Side-chain changes in a nanobody directed at bacterial GMP synthase

Target, bacterial GMP synthase: MRIGILQCDHVRTELQPKFGDYPQMFATMIHNQNPQHDLLNFAACDSELPDQTDLCEAYILTGSASSVYEDLQWIRDLESFVRSLHQQLIPTVGICFGHQLLAKALGGETMKSPKGWGVGIANHRVVANQDWMVPQVNEAKVLVSHQDQVTKLPAQARRILESEFCPNAMFQLGEHIIGCQGHPEFVPEYSHALMEMRKGRMPENVRQAGIDSLTKNTELGPLPLWIENFLKSHQKS

Starting nanobody, numbered sequentially along the chain: QVQLQESGGGLVQAGGSLRLSCAVSGITVSGAVLYWYRQAPGKQRELVAIILIPGQPNYADSAKGRFTISRDNTKNTVYLQMDNLKPEDTAVYYCNALLGTGYYWGQGTQVTVSS

Modelled complex:
């Protein structure tokens, strides 16, 4: 399957030698599950989008330090592109910022959360099962790094993952759109590096609890495999 | 600018070994996702091995236990050590790198395994 990676930010320059940029993180996640996928990268945050929606068979939107409600041209252009993907029923996956942008562009709402930062490993309850969610689990642990949350899902969207902290942690709209607030493309070491770099930007107890969650040897949920199964279910044979 | 050049291919008897090299110029191999692919005559190109970022190397089922992918950052070079070679391993082997937003390919090196 040809998959377009819509890059919505850059990893900090000093972290890239060890962790890569978003293209490398998503290629790692995707090709670890299925190396047959053909990946094209578009730096949406640098105003690079495909000329046509059908250039790729599916699209994945990355995270960003930007907020979807900022008045930025590249965000408006990306929203328009996502609406076209939806109209054409093109499979689309949104991660973190991408999850929030999908929700906002398609009739939902995203705002800065009064609950503050979600960082480290977050546990979620599975509240709806879909055919691509194999293996089935009752709970999924995912690395998270966000201040904003989807507060209203698009009409007809189905909540998949929830927690008290983040009620709309994962959703599906139609057969072709999924959004996830967490980061299945992160590894714990990257999350740790990111929290170290953000010392002073969040309450110290929140940051430390996030760091401590990484040392508990927690097994992360199957979201990379779920995303592969979702994409594979839309592949034409 | 960015160039990948494979070497180390050739003719080898079944059960033998070869070491493929991929010299990278124009950028460093650190921070890149690195791949070895192969293509036998009349067949589709298939993955052999990946160096992920971060993580353990990953291998196609046909290569597991016999092939080892590695990286030498000081030489800016990627390697594929191929042991216990079989006639089915006969193919052109390609080095591939994801660097920045782009995928870069080498020209390939022929590996021929005689029975």
């Amino acid at each position: 399957m040809r998959i377009g990676i819509l890059q919505c930010d850059h990893v900090r320059t000093e972290l890239q030698p060890k962790f890569g940029d978003y293209p490398q993180m998503f290629a790692t996640m995707i090709h670890n599950q299925n190396p047959q996928h053909d990946l094209l990268n578009f730096a949406a945050c640098d105003s690079e989008l495909p000329d046509q929606t059908d250039l790729c068979e599916a699209y994945i939107l990355t995270g960003s330090a930007s907020s979807v409600y900022e008045d930025l041209q590249w965000i408006r252009d990306l929203e328009s592109f996502v609406r076209s993907l939806h109209q054409q029923l093109i499979p689309t996956v949104g991660i973190c910022f991408g999850h929030q942008l999908l929700a906002k562009a398609l009739g939902g709402e995203t705002m800065k959360s009064p609950k503050g930062w979600g960082v480290g490993i977050a546990n979620h309850r599975v509240v709806a099962n879909q055919d691509w969610m194999v293996p089935q689990v009752n709970e999924a642990k995912v690395l998270v790094s966000h201040q904003d949350q989807v507060t209203k899902l698009p009409a007809q969207a189905r909540r998949i993952l929830e927690s008290e902290f983040c009620p709309n942690a994962m959703f599906q709209l139609g057969e072709h759109i999924i959004g996830c607030q967490g980061h299945p493309e992160f590894v714990p070491e990257y999350s740790h590096a990111l929290m170290e770099m953000r010392k002073g930007r969040m309450p110290e107890n929140v940051r430390q609890a996030g760091i401590d969650s990484l040392t508990k040897n927690t097994e992360l949920g199957p979201l990379p495999l779920w995303i592969e199964n979702f994409l594979k279910s839309h592949q034409k044979s | 600018q960015v160039q990948l050049q494979e070497s180390g291919g050739g003719l080898v008897q079944a059960g033998g070994s070869l070491r493929l090299s991929c010299a990278v110029s124009g950028i460093t191999v650190s921070g890149a996702v690195l791949y070895w692919y192969r293509q036998a005559p009349g067949k589709q190109r298939e993955l052999v091995a990946i160096i992920l970022i971060p993580g353990q190397p990953n291998y196609a089922d046909s290569a597991k236990g016999r092939f080892t992918i590695s990286r030498d950052n000081t030489k800016n070079t990627v390697y594929l050590q191929m042991d216990n070679l079989k006639p089915e391993d006969t193919a052109v082997y390609y080095c591939n790198a994801l660097l920045g937003t782009g995928y870069y390919w080498g020209q390939g090196t022929q590996v021929t395994v005689s029975s």

All structures and effects described here come from computational prediction, and none has been measured.

Mutant 1. With G31M in CDR1 and L52H in CDR2, predicted binding is weaker than for the starting design. Met31 packs against target Pro17 but lacks the backbone-to-backbone hydrogen bond that Gly31 made there. Leu52 lay against target Thr28 and Asn32, and the polar His52 hydrogen-bonds to both. Binder Ile53 gains contact with target Lys18 but loses its backbone hydrogen bond to Thr28. The lost backbone bonds may outweigh the gains, and the starting design is kept.

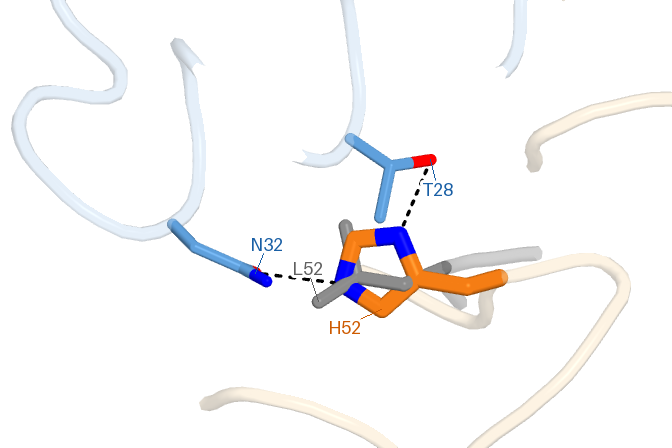
L52H beside target Thr28 and Asn32, with the old side chain in gray, the new one in orange and target residues in blue. These views use one predicted model apiece and draw its polar contacts as dashes; the description keeps to bonds found in a majority of the models.

Mutant 2. The single change G102K in CDR3 increases predicted affinity. Neither glycine nor lysine holds a steady contact with the target, so the contacts do not explain the gain. Lysine adds a charge and restricts the backbone, either of which might act indirectly. This becomes the best design so far.

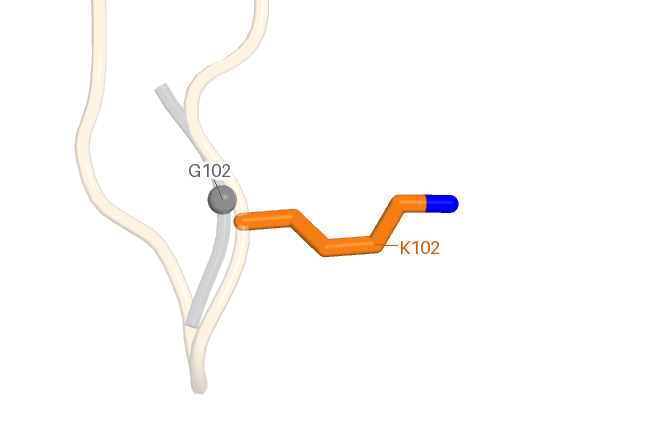
G102K, with no target residue near enough to be drawn.

Mutant 3. Together, A32S in CDR1 and T101S in CDR3 are predicted to be beneficial. Ser32, like the alanine before it, only grazes target Gln24. Thr101 packed against target Asn41 and made a backbone hydrogen bond to it, whereas the smaller Ser101 lightly touches Gln7, Pro23 and Asn41. Binder Tyr103 regains its starting contact with target Leu39. The Thr101 bond thus appears dispensable, and both changes are carried forward.

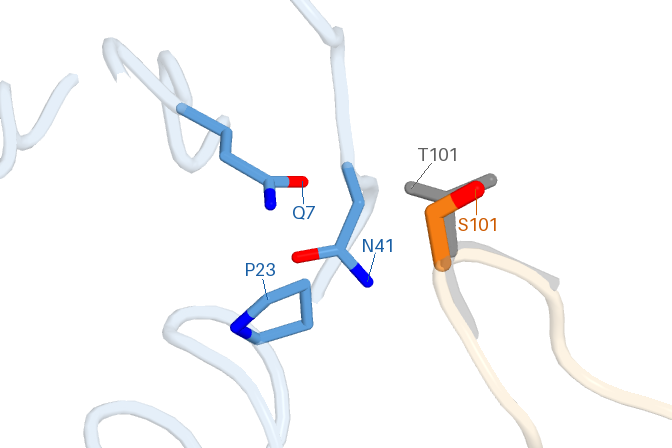
T101S with target Gln7, Pro23 and Asn41.

Mutant 4. When L52F in CDR2 is paired with L98T in CDR3, predicted binding is much weaker, and no reliable complex is modelled. Leu52 had rested on target Thr28 and Asn32, while Leu98 packed on Pro23 and Gln24 and made a backbone hydrogen bond to Gln24. Phenylalanine may be too bulky against the target helix, or threonine too short to replace the leucine's packing. Neither is kept.

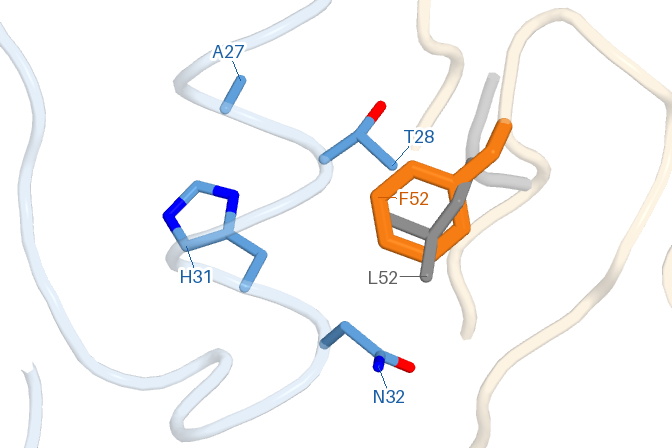
L52F laid onto the earlier design's pose, near target Thr28, His31 and Asn32.

Mutant 5. Predicted affinity increases with V33I and L34M in CDR1, L52H in CDR2 and Y103N in CDR3. Ile33 packs on target Gln24 as valine did, and position 34 still has no stable target contact. His52 gives up the leucine's packing on target Asn32 but both packs on Thr28 and hydrogen-bonds to it, a plausible match for a hydroxyl-bearing partner. Asn103 merely brushes target Asn41, where tyrosine lay against Leu39.

Elsewhere, binder Ile53 loses its backbone bond to target Thr28, and binder Pro54 and Leu98 stop packing on target Val187 and Gln24, respectively. No single change can be credited, and all four are carried forward. Because L52H and the loss of the Ile53 bond recur here, G31M becomes the likelier liability in mutant 1.

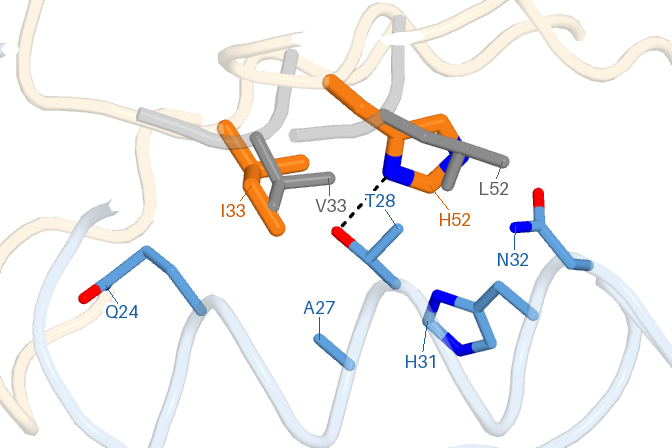
L52H and V33I with target Gln24, Thr28, His31 and Asn32.

Mutant 6. The combination of I33D, I50L, N58Y and G100D, spanning all three CDRs, is predicted to be strongly deleterious. No dependable binding mode emerges. Previously Ile33 packed on target Gln24, Ile50 packed on His31 and Pro35, Asn58 hydrogen-bonded to Asn32, and the Gly100 backbone bonded to Gln24. Placing carboxylates at close contacts could be costly, since they must shed water, but the altered shapes at 50 and 58 could also be responsible. The set is discarded.

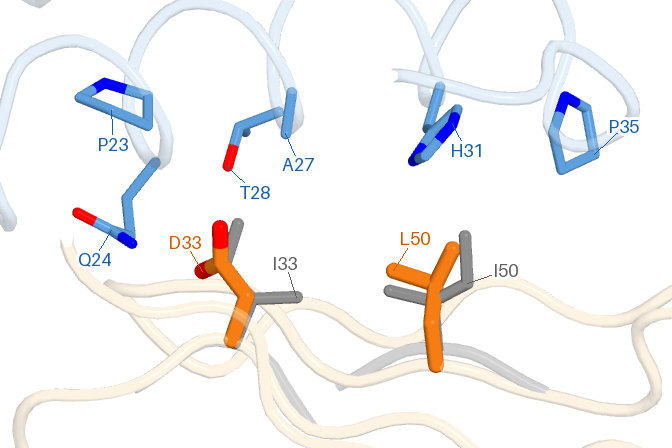
I33D and I50L laid onto the earlier design's pose, with target Gln24, His31 and Pro35.

Mutant 7. Y35L in CDR1 and N103S in CDR3 sharply decrease predicted affinity, leaving no trustworthy model of the complex. Tyr35 both packed against target His31 and hydrogen-bonded to it, and leucine has neither the ring nor the hydroxyl for that role. Since Asn103 had only a glancing contact with target Asn41, loss of the tyrosine is the more probable cause. Both changes are dropped.

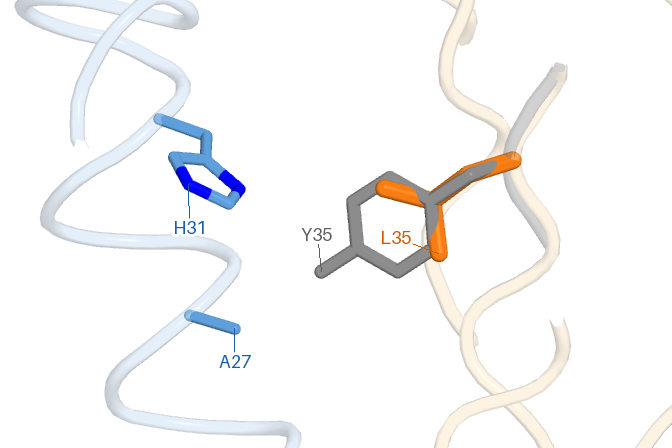
Y35L laid onto the earlier design's pose, beside target Ala27 and His31.

Mutant 8. For P57T in CDR2 with L99F in CDR3, predicted binding is stronger. Position 57 has no lasting target contact before or after, and Phe99 skims target Gln24 just as leucine did. The differences appear nearby in CDR3, where Leu98 again packs on target Gln24 and Ser101 gains a hydrogen bond to target Gln7. One or both changes may help to seat the loops. This is now the best design so far.

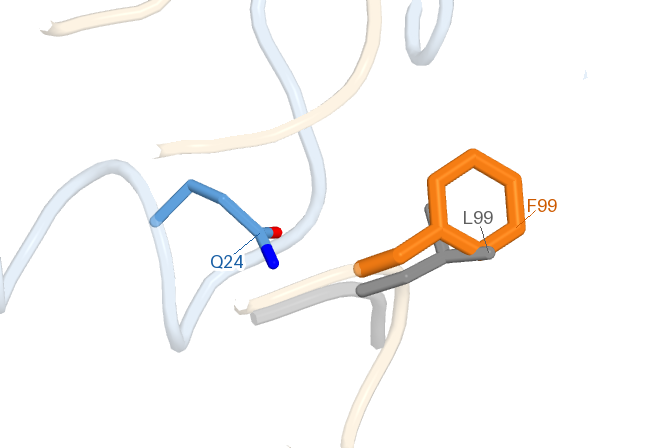
L99F beside target Gln24.

Mutant 9. Combining I33H in CDR1, I50Q in CDR2, and G100R and S101Y in CDR3 makes predicted binding far weaker. The nanobody cannot be placed with confidence. Polar groups replace the isoleucines that packed on target Gln24, His31 and Pro35, while large side chains replace Gly100 and Ser101, which hydrogen-bonded to target Gln24 and Gln7. Poorer packing and a crowded CDR3 are both plausible causes, and none of the changes is retained.

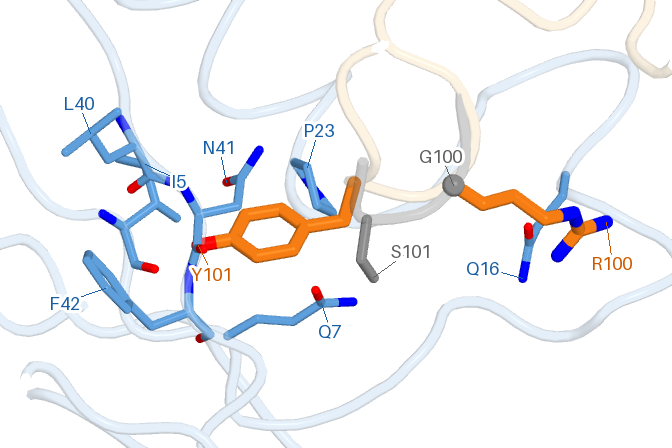
S101Y and G100R laid onto the earlier design's pose, with target Gln7, Gln16, Pro23 and Asn41.

Mutant 10. Two CDR1 changes, S30N and I33M, decrease predicted affinity. Asn30 stays in marginal contact with target Pro17, as serine was. Met33 keeps the packing on target Gln24 and extends it to Ala27 and Thr28, so wider contact need not mean a better design. Immobilizing a flexible methionine may cost more than it returns, although S30N could also contribute. Ser30 and Ile33 remain.

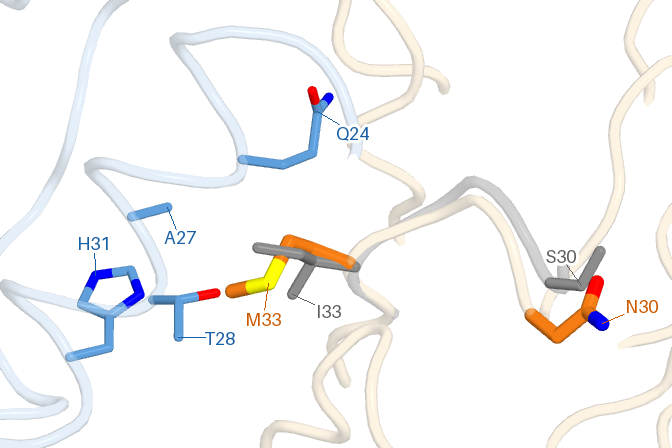
I33M and S30N, with target Gln24, Ala27, Thr28 and His31.

Mutant 11. P54G in CDR2 together with N103Q in CDR3 is predicted to be roughly neutral. Pro54 no longer contacts the target steadily in the best design so far, and neither does glycine. Asn103 lightly touched target Leu39 and Asn41, and the longer Gln103 touches just Leu39, also lightly. Both positions seem peripheral, and the changes are not adopted.

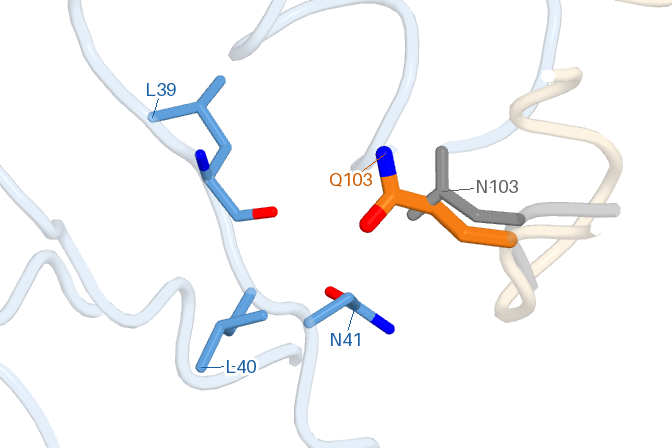
N103Q near target Leu39, Leu40 and Asn41.

Mutant 12. Predicted affinity decreases steeply with I50G in CDR2 and S101R in CDR3. Gly50 has no side chain to continue the packing on target His31 and Pro35. Arg101 replaces the serine's hydrogen bond to target Gln7 with packing on Pro23, Asn41 and Ala43 and a salt bridge to Glu48.

The surrounding contacts also shift. Binder Gly31 gains a backbone bond to target Gln24, and binder Asn58 packs on target His31, but Leu98 leaves target Pro23 and Gly100 loses its backbone bond to Gln24. The salt bridge apparently cannot make up for the gap at 50 and the rearranged CDR3 contacts, so the pair is rejected.

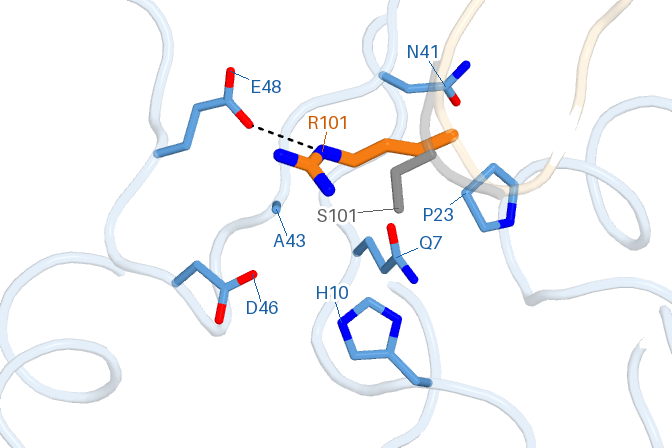
S101R with target Gln7, Pro23, Asn41, Ala43 and Glu48.

Mutant 13. G31L in CDR1, I50L and Q56T in CDR2, and G100H in CDR3 are jointly predicted to be highly deleterious. No convincing complex is obtained. Gly31 had only slight contact with target Pro17, as did Gln56 with target Thr28 and Asn32. The firmer contacts were those of Ile50 with target His31 and Pro35 and of the Gly100 backbone with Gln24. Those two positions are the stronger suspects, though the effects cannot be separated. The best design so far is unchanged.

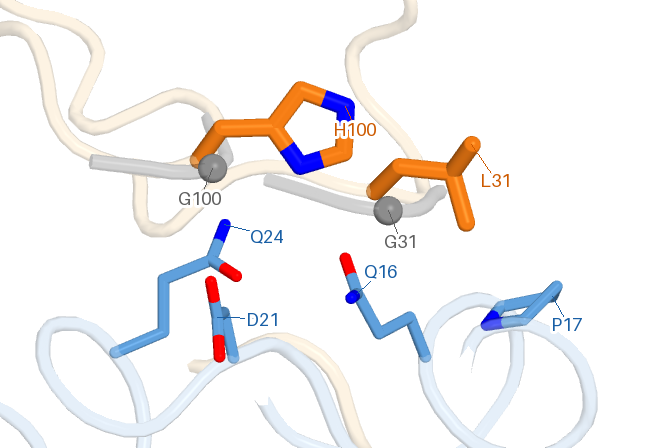
G100H and G31L laid onto the earlier design's pose, with target Gln16, Pro17, Asp21 and Gln24.

Mutant 14. Reversing an earlier CDR1 change with I33V leaves predicted affinity essentially unchanged. Valine packs on target Gln24 as isoleucine does, and binder Asn58 picks up contact with target Pro35. Either branched hydrophobic residue appears adequate, which suggests that V33I contributed little to mutant 5. Ile33 is retained.

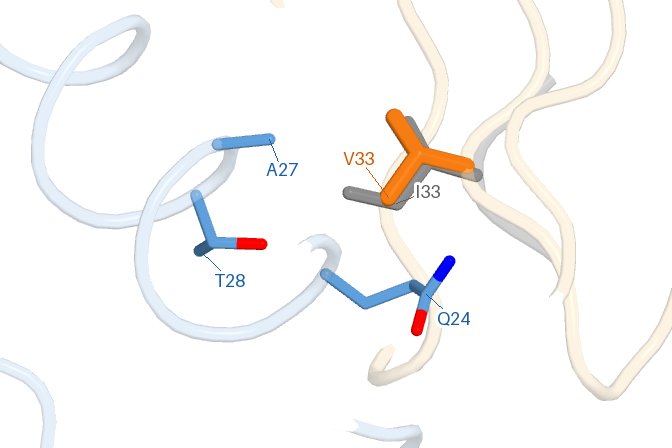
I33V beside target Gln24, Ala27 and Thr28.

Mutant 15. With Y35N in CDR1 and Q56L in CDR2, predicted binding is much weaker. Asn35 makes no steady target contact, so the tyrosine's packing and hydrogen bond to target His31 both disappear. Leu56 grazes target Asn32, where glutamine grazed Thr28 as well, and binder Ser101 loses its bond to target Gln7. Asparagine can form hydrogen bonds but, like leucine in mutant 7, probably lacks the reach and flat ring that suit His31. Neither change is kept.

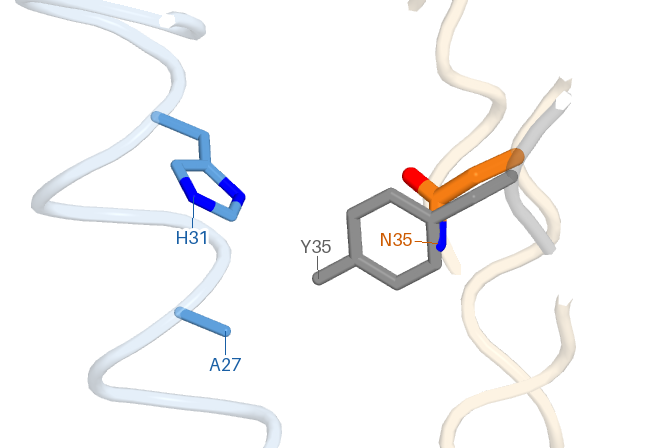
Y35N beside target Ala27 and His31.

Mutant 16. The pairing of Y59S in CDR2 and G100N in CDR3 greatly decreases predicted affinity and yields no reliable bound structure. Tyr59 was only just in contact with target Pro35, whereas Gly100 made a backbone hydrogen bond to target Gln24. Asparagine has the same backbone groups, so the position may need glycine's small size or conformational freedom. A structural role for Tyr59 cannot be excluded, and both changes are discarded.

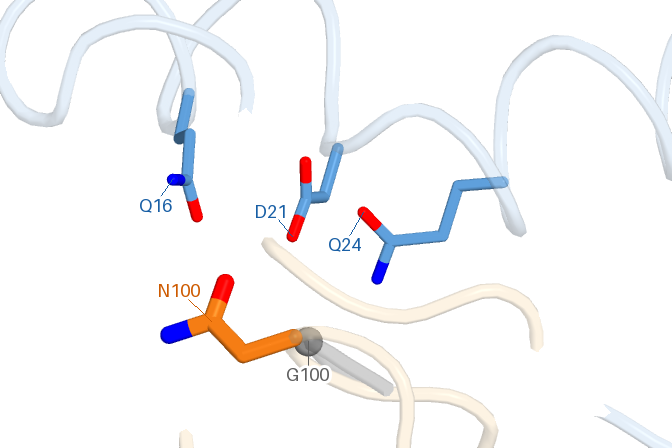
G100N laid onto the earlier design's pose, with target Gln16, Asp21 and Gln24.

The best design overall is mutant 8, which carries A32S, V33I, L34M, L52H, P57T, L99F, T101S, G102K and Y103N. Its interface is modelled with confidence, and its predicted binding is far stronger than that of the starting design.

Final nanobody: QVQLQESGGGLVQAGGSLRLSCAVSGITVSGSIMYWYRQAPGKQRELVAIIHIPGQTNYADSAKGRFTISRDNTKNTVYLQMDNLKPEDTAVYYCNALFGSKNYWGQGTQVTVSS

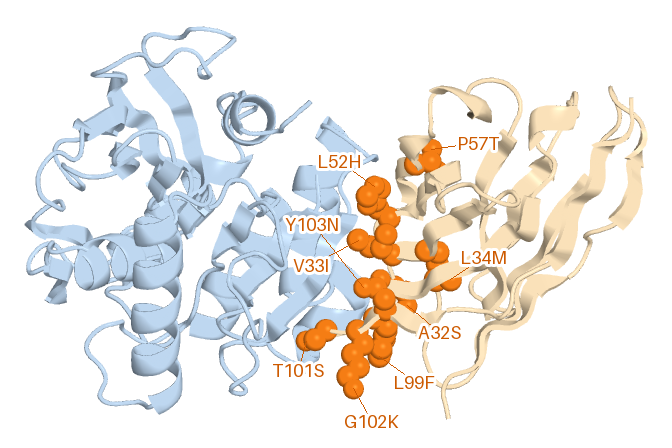
The final complex, with the target in pale blue, the nanobody in pale orange and side chains that differ from the start as orange spheres.

The predictions favor a binder that fits closely along the target helix from Pro23 to Asn32. Around target Gln24, they favor aliphatic packing from valine or isoleucine at 33, Ile53 and Leu98, with backbone hydrogen bonds from Leu98 and Gly100. Target His31 is best served by the ring and hydroxyl of Tyr35 alongside the branched Ile50, which joins framework Leu47 in covering target Pro35. Polar side chains complete the interface, with binder His52 bonding to target Thr28, Asn58 to Asn32, and the small Ser101 to Gln7.

The changes to avoid are replacements of Tyr35, Ile50 or Gly100. Every mutant containing one has far weaker predicted binding, although each also carries other changes. With the same caveat, the predictions disfavor polar or long side chains at 33, bulk at 31 and 101, and Phe52 paired with Thr98. Extra packing or a new salt bridge does not rescue a design that loses the central contacts. The predicted gains come with those contacts largely preserved, often through changes at positions that scarcely meet the target.